# Nanobody variants against a Streptococcus DUF2812 domain-containing protein

Target, the DUF2812 domain-containing protein: MIKFKLFFKSTEKEEEWIDKVQKSGYAFTGINSFLPAFYYFKRDKEKDKMSIKMDFKKYMSKDDYANYITLFEDSGWKHISGSRWGGLHYFQKIKPETSSEIFSDQESKSAMAMSYYKYTCEHAFFSLFYFFLLIRTTSITIFDPKSWYLTQGLWEMQGKIFWLAFLFETPFALLRILPMFYFLISGIYYITRAVKPKEIIN

Starting nanobody (numbered sequentially, not by an antibody scheme): EVQLLESGGGEVQPGGSLRLSCAASGFTISSYNMHWYRQAPGKQREWVSTILSSGTTYYAESVKGRFTISRDNAKNTLYLQMSSLRAEDTAVYYCARLSYEGSSLFVWGQGTLVTVKP

The two are predicted to dock like this:
Amino acid sequence: MIKFKLFFKSTEKEEEWIDKVQKSGYAFTGINSFLPAFYYFKRDKEKDKMSIKMDFKKYMSKDDYANYITLFEDSGWKHISGSRWGGLHYFQKIKPETSSEIFSDQESKSAMAMSYYKYTCEHAFFSLFYFFLLIRTTSITIFDPKSWYLTQGLWEMQGKIFWLAFLFETPFALLRILPMFYFLISGIYYITRAVKPKEIIN
Amino acid sequence: EVQLLESGGGEVQPGGSLRLSCAASGFTISSYNMHWYRQAPGKQREWVSTILSSGTTYYAESVKGRFTISRDNAKNTLYLQMSSLRAEDTAVYYCARLSYEGSSLFVWGQGTLVTVKP
């Protein structure tokens, strides 16, 4: 089963939502690496699934990534999904007695939430900046598919000639429009994730 | 700035004991989970022990029952009490805290060498 969900008020709300889906008869198996708003679940008869915890890390070297995974696995948390190139990582408890406190110190949770907020703000800004840059510097628009094609007189062609020219250029037209779709979709994704964490005043 | 400084390493006989210290500055040690790692010559760095901010401790199977992690919050210092030392415990010992700034996973100390020789 695949679930699409784009907006969460916090990483803790995302954890709660995943746990809720697991209690409904499913096991969380991963998240799409390219579009991380698609959550993968498989049917699982057990009602009492172990909880999911999230962490955020930027790019990690191969050695740092291995140590990161080992730290959490040795603490009783299995790595379910995540990339060493940066982003969110999803861990699941292996045993009921496993401590959740490796993720629970208040200073680390606050630092993680702020780091993720800054990361998502930066990516939202640059994605939308480049999207608007492409709109302003080309005659190509997402909302007019005819603008994707550069063949002179294409839309006045008739019969076989039209279909041959259209199908020949279609791969190139798609390559021209892909960056605009990418930056728009990425921008929307990161905007929905750029939720400022509540400051903790001691 | 966040810094970790290990000390207390040295040469010891098999079956001996040694106490490592890690002085922390730039943060309160009791607010974070703190870790010990070690790296033997020619090997990858491996996890040794963890103390949670709550005080709960965890140990690698190879050191369980022989090593004790602790901290002194007043001195802002992490400790590793090592006993019943063996030749395979010879390594550079590092203390570490998870890092949420930059791209590095851990804030590391400089390391302290422990050598177990007859």

All structures and outcomes here were computed; binding was never measured.

Trial 1. L52N replaced a CDR2 leucine that lay against target E101 and I102. Predicted affinity fell relative to the starting design, and the variant could not be placed reliably. A polar amide probably made a poor substitute for leucine beside the nonpolar I102.

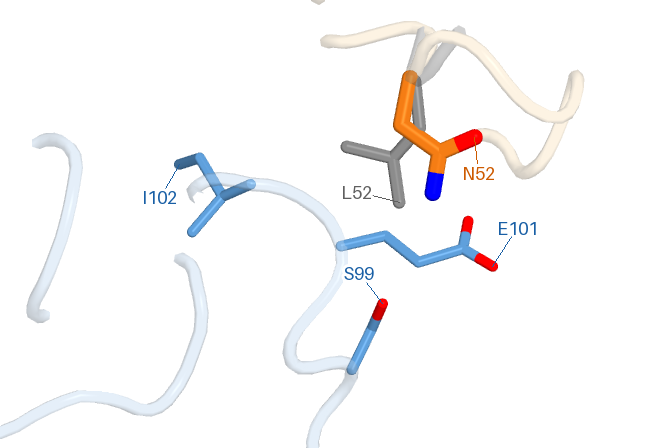
L52N overlaid on the earlier pose, with the old side chain gray, the new one orange, and target S99, E101 and I102 blue. Dashes in these pictures mark polar contacts in a single prediction; only those that persist from model to model count as bonds in the text.

Trial 2. S54H changed a CDR2 serine hydrogen-bonded to target E101. Computed binding stayed about level, so the starting design was kept. The histidine only grazed E101, suggesting that the serine's hydrogen bond was dispensable.

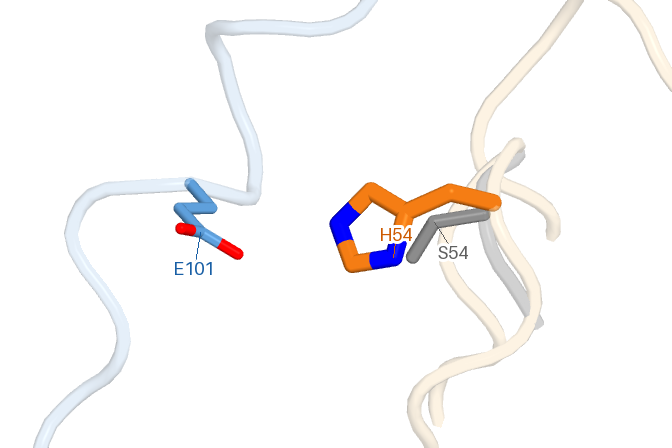
S54H near target E101, with the old binder overlaid on the new pose.

Trial 3. S54R/Y100L altered the same serine and a CDR3 tyrosine that contacted target K57, S108, A111 and M112 and made a backbone hydrogen bond to S115. The calculation disfavored the pair and gave no dependable pose. Losing the broad aromatic surface was a plausible cause, though the arginine could also have contributed.

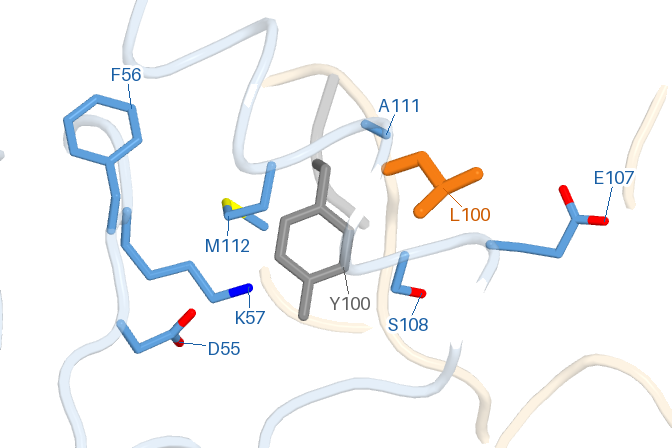
Y100L among target K57, S108, A111 and M112.

Trial 4. S31G/L98P/S99D changed three binder contacts: S31 against target E107, L98 against target L71, and S99, whose backbone hydrogen-bonded to target K57. Computed binding went down, leaving the new contacts uncertain. Glycine loosens a backbone and proline constrains it, so either CDR1 or CDR3 may have changed shape.

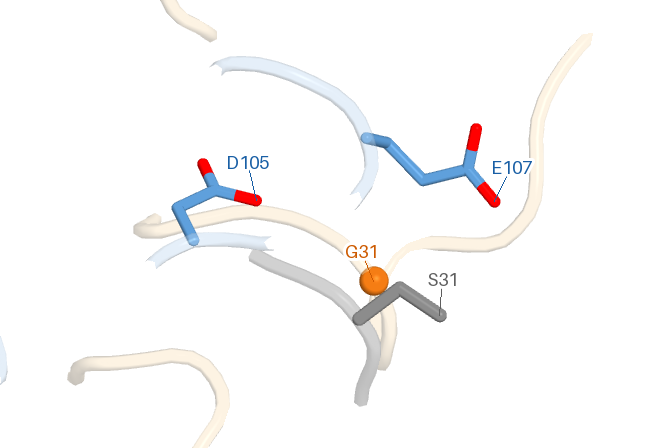
S31G beside target D105 and E107.

Trial 5. S99P alone edited the CDR3 residue whose backbone bonded to target K57. Predicted affinity fell, and no clear binding geometry emerged. Proline lacks an amide hydrogen and restricts backbone angles, which may have disturbed the loop's approach to K57.

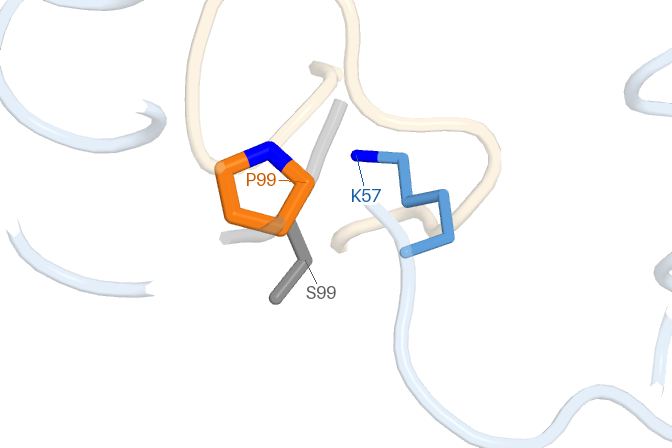
S99P overlaid on the earlier pose, near target K57.

Trial 6. S31K/Y58L/S103T replaced binder S31, against target E107; binder Y58, against target S99; and binder S103, which brushed target Y59 and M60. The calculation favored this variant, and it became the best design so far. K31 still met E107, L58 lightly touched target S75, T103 skimmed Y59, and framework W47 gained contact with target L71. Lysine beside glutamate offered complementary charge, but this trial could not separate the three edits.

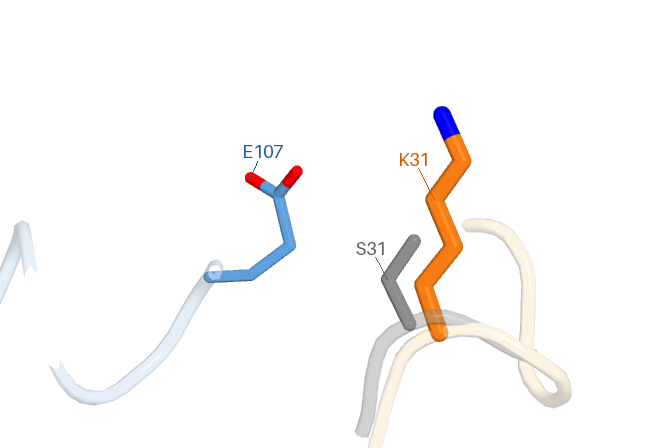
S31K next to target E107.

Trial 7. H35G/L52F/F106S removed two rings resting on target L71, binder H35 and F106, and enlarged the leucine against target E101 and I102. Computed binding went down sharply, with no trustworthy pose. Glycine and serine probably left L71 poorly covered, and phenylalanine may have crowded I102.

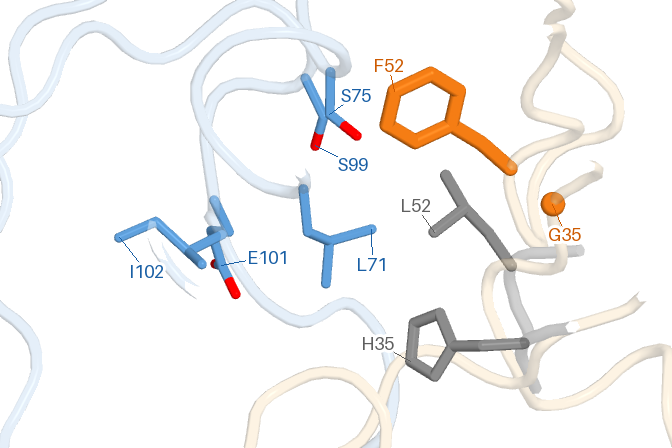
L52F and H35G with target L71, E101 and I102.

Trial 8. T50Q/S54Y/L58F enlarged three CDR2 residues. T50 and L58 had marginal contact with target L71 and S75, respectively, while S54 hydrogen-bonded to target E101. The set was disfavored by the calculation. Its placement was uncertain, but the combined bulk may have kept CDR2 from seating.

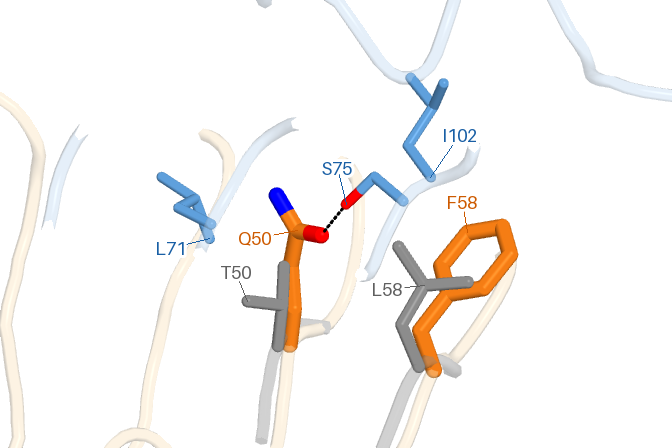
T50Q and L58F near target L71, S75 and I102.

Trial 9. K31Y/L98D/Y100Q replaced the lysine against target E107, a leucine now just reaching target K57, and the CDR3 tyrosine. That tyrosine had kept its earlier contacts and also hydrogen-bonded to target D55. Predicted affinity fell steeply, and the complex was poorly defined. Likely costs were the lost ring and a carboxylate at position 98, where it might be partly buried.

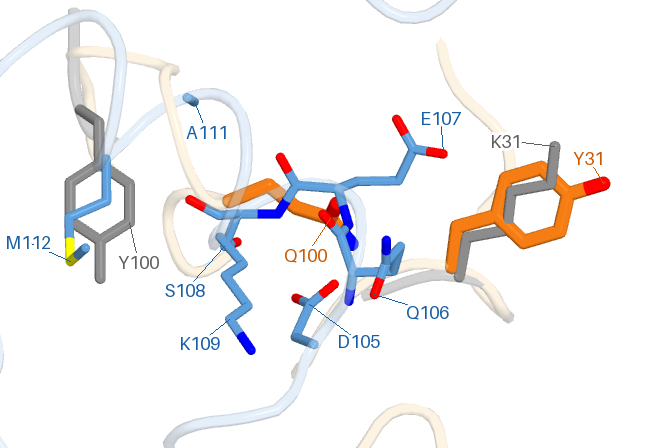
Y100Q and K31Y overlaid on the earlier pose, with target E107, S108, A111 and M112.

Trial 10. K31Y/H35Y/L98E changed binder residues adjoining target E107, L71 and, marginally, K57. The calculation strongly disfavored the variant and yielded no reliable contacts. An acid at position 98 had again accompanied a large loss, consistent with a preference for a nonpolar residue, although either new tyrosine could have interfered.

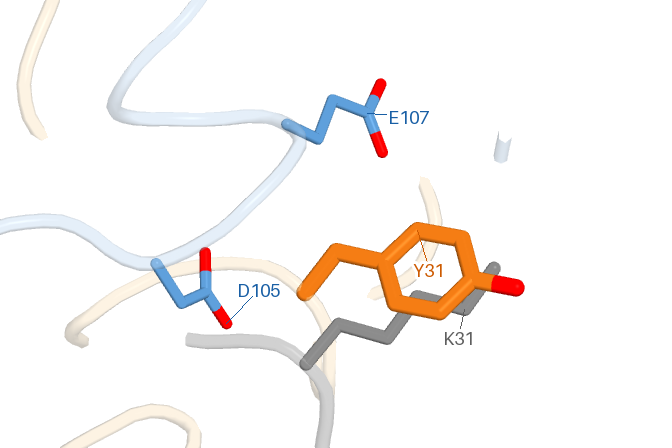
K31Y beside target D105 and E107.

Trial 11. Y32Q/F106P removed two binder aromatics, Y32 against target E107 and F106 against target L71. Computed binding went far down, and no convincing pose remained. Lost ring packing, a proline-distorted CDR3, or both could have been responsible.

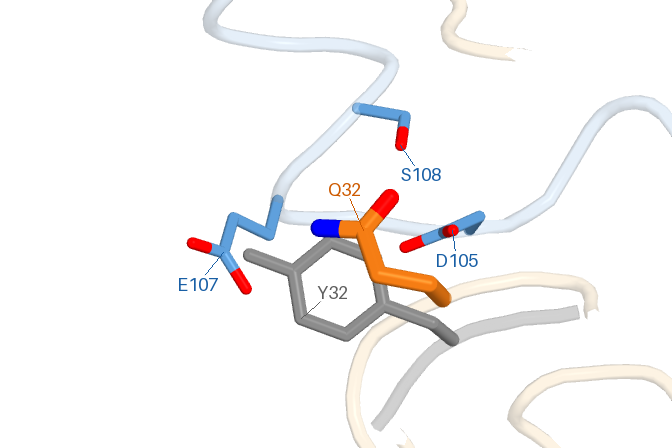
Y32Q near target D105, E107 and S108.

Trial 12. K31Q/S54K/Y100E edited the binder's contacts with target E107 and E101, plus the tyrosine spanning target D55, K57 and the helix around A111. Predicted affinity fell, with the geometry unresolved. Glutamate might have been repelled by D55, but loss of the ring was the feature common to all three Y100 replacements.

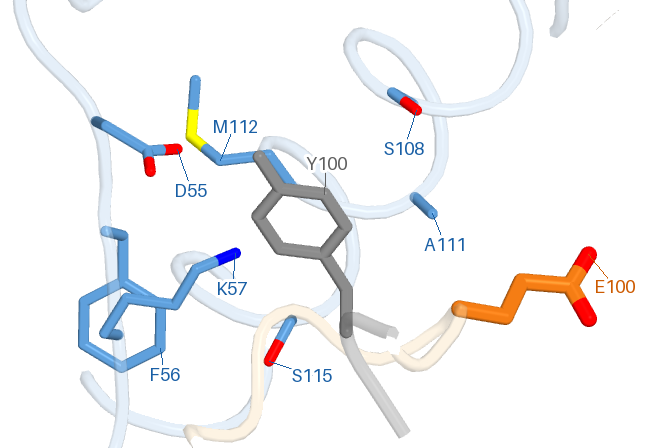
Y100E among target D55, K57, A111, M112 and S115.

Trial 13. K31S restored the starting serine in place of the lysine against target E107. Predicted affinity was essentially unchanged, and the best design so far kept K31. Serine also contacted E107, and binder L98 regained target L71. The gain in trial 6 therefore probably owed more to Y58L, S103T or both than to the lysine.

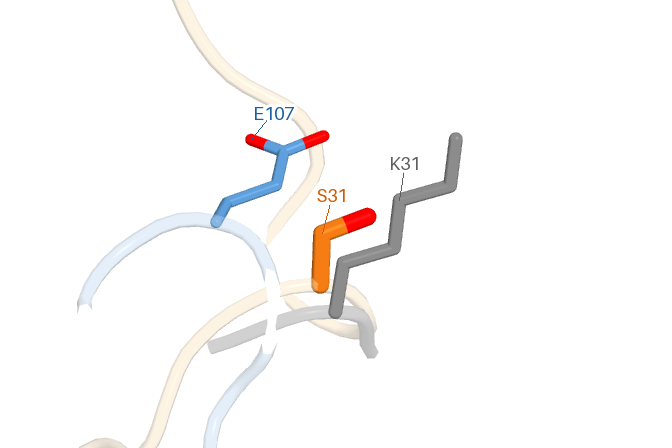
K31S next to target E107.

Trial 14. N33Y/T56S changed binder N33, which hydrogen-bonded to the backbone of target I102 and through its own backbone to target D105, and binder T56, which bonded to target E101. The pair was heavily disfavored by the calculation and could not be positioned with confidence. T56S preserved a hydroxyl, so the likelier cause was a bulky ring displacing asparagine's close polar contacts.

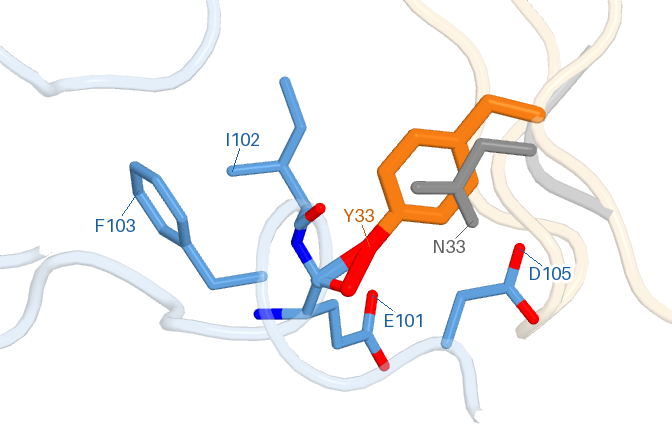
N33Y with target E101, I102, F103 and D105.

Trial 15. K31R/T56S exchanged the lysine against target E107 and again trimmed the threonine bonded to target E101. Computed binding went up, and both edits joined the best design so far. R31 lay against E107, and S56 kept the E101 bond. Arginine's broad charged group may suit glutamate, but the unchanged contacts did not explain the gain. Tolerance of S56 here pointed further toward N33Y as the problem in trial 14.

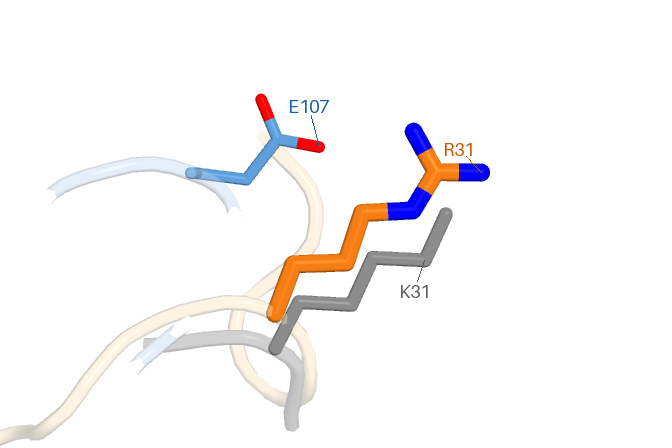
K31R next to target E107.

Trial 16. L105A shortened a CDR3 leucine lying against target K57, M60, D64 and Y68. Predicted affinity rose greatly, and the edit was kept. A105 still touched M60 and D64, and its backbone now hydrogen-bonded to K57 and D64. Binder S104 also bonded to D64, while binder R45 and L98 gained contact with target N67 and L71, respectively. Binder S56 lost its bond to target E101. The smaller side chain probably let CDR3 settle closer, trading some nonpolar contact for hydrogen bonds.

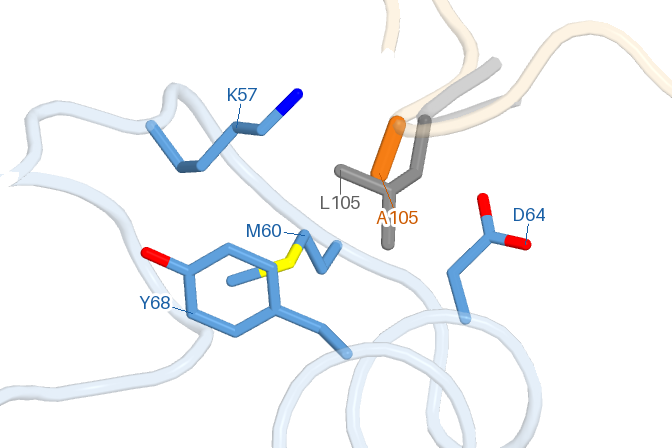
L105A among target K57, M60, D64 and Y68.

The best design overall carried S31R/T56S/Y58L/S103T/L105A, and its predicted affinity was far above that of the start.

Final nanobody: EVQLLESGGGEVQPGGSLRLSCAASGFTISRYNMHWYRQAPGKQREWVSTILSSGSTLYAESVKGRFTISRDNAKNTLYLQMSSLRAEDTAVYYCARLSYEGTSAFVWGQGTLVTVKP

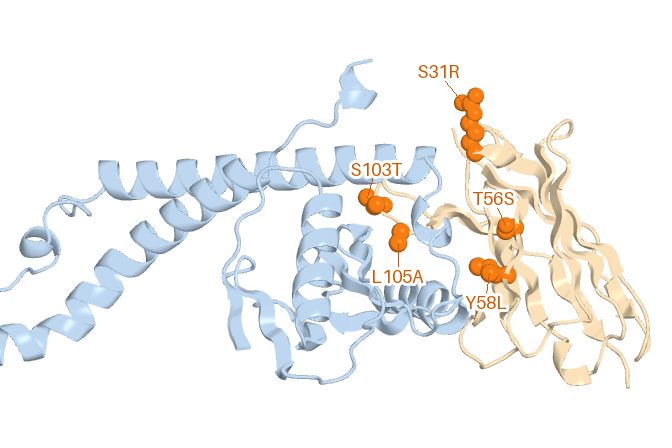
The final complex, with the target pale blue, the binder pale orange, and side chains differing from the start as orange spheres.

Against this target, the predictions favored a close-fitting CDR3, most clearly through a small residue at binder position 105 whose backbone could reach target K57 and D64. They also favored leucine over asparagine at position 52, beside target I102. Combined edits suggested, less directly, keeping aromatics at binder positions 32, 100 and 106, compact N33 against the target backbone, and H35 and nonpolar L98 over target L71. In the final model, framework Y37, R45, W47 and W108 also covered the target helix bearing N67 and L71. Binder R31 formed a salt bridge with target E107, although positive charge alone had shown no clear benefit there, and position 54 tolerated histidine.

The predictions argued against proline at binder position 99. Prolines elsewhere in CDR3, acids at 98, bulk at 33, several enlarged CDR2 residues at once and removal of interface rings also appeared only in disfavored variants, though always alongside other edits.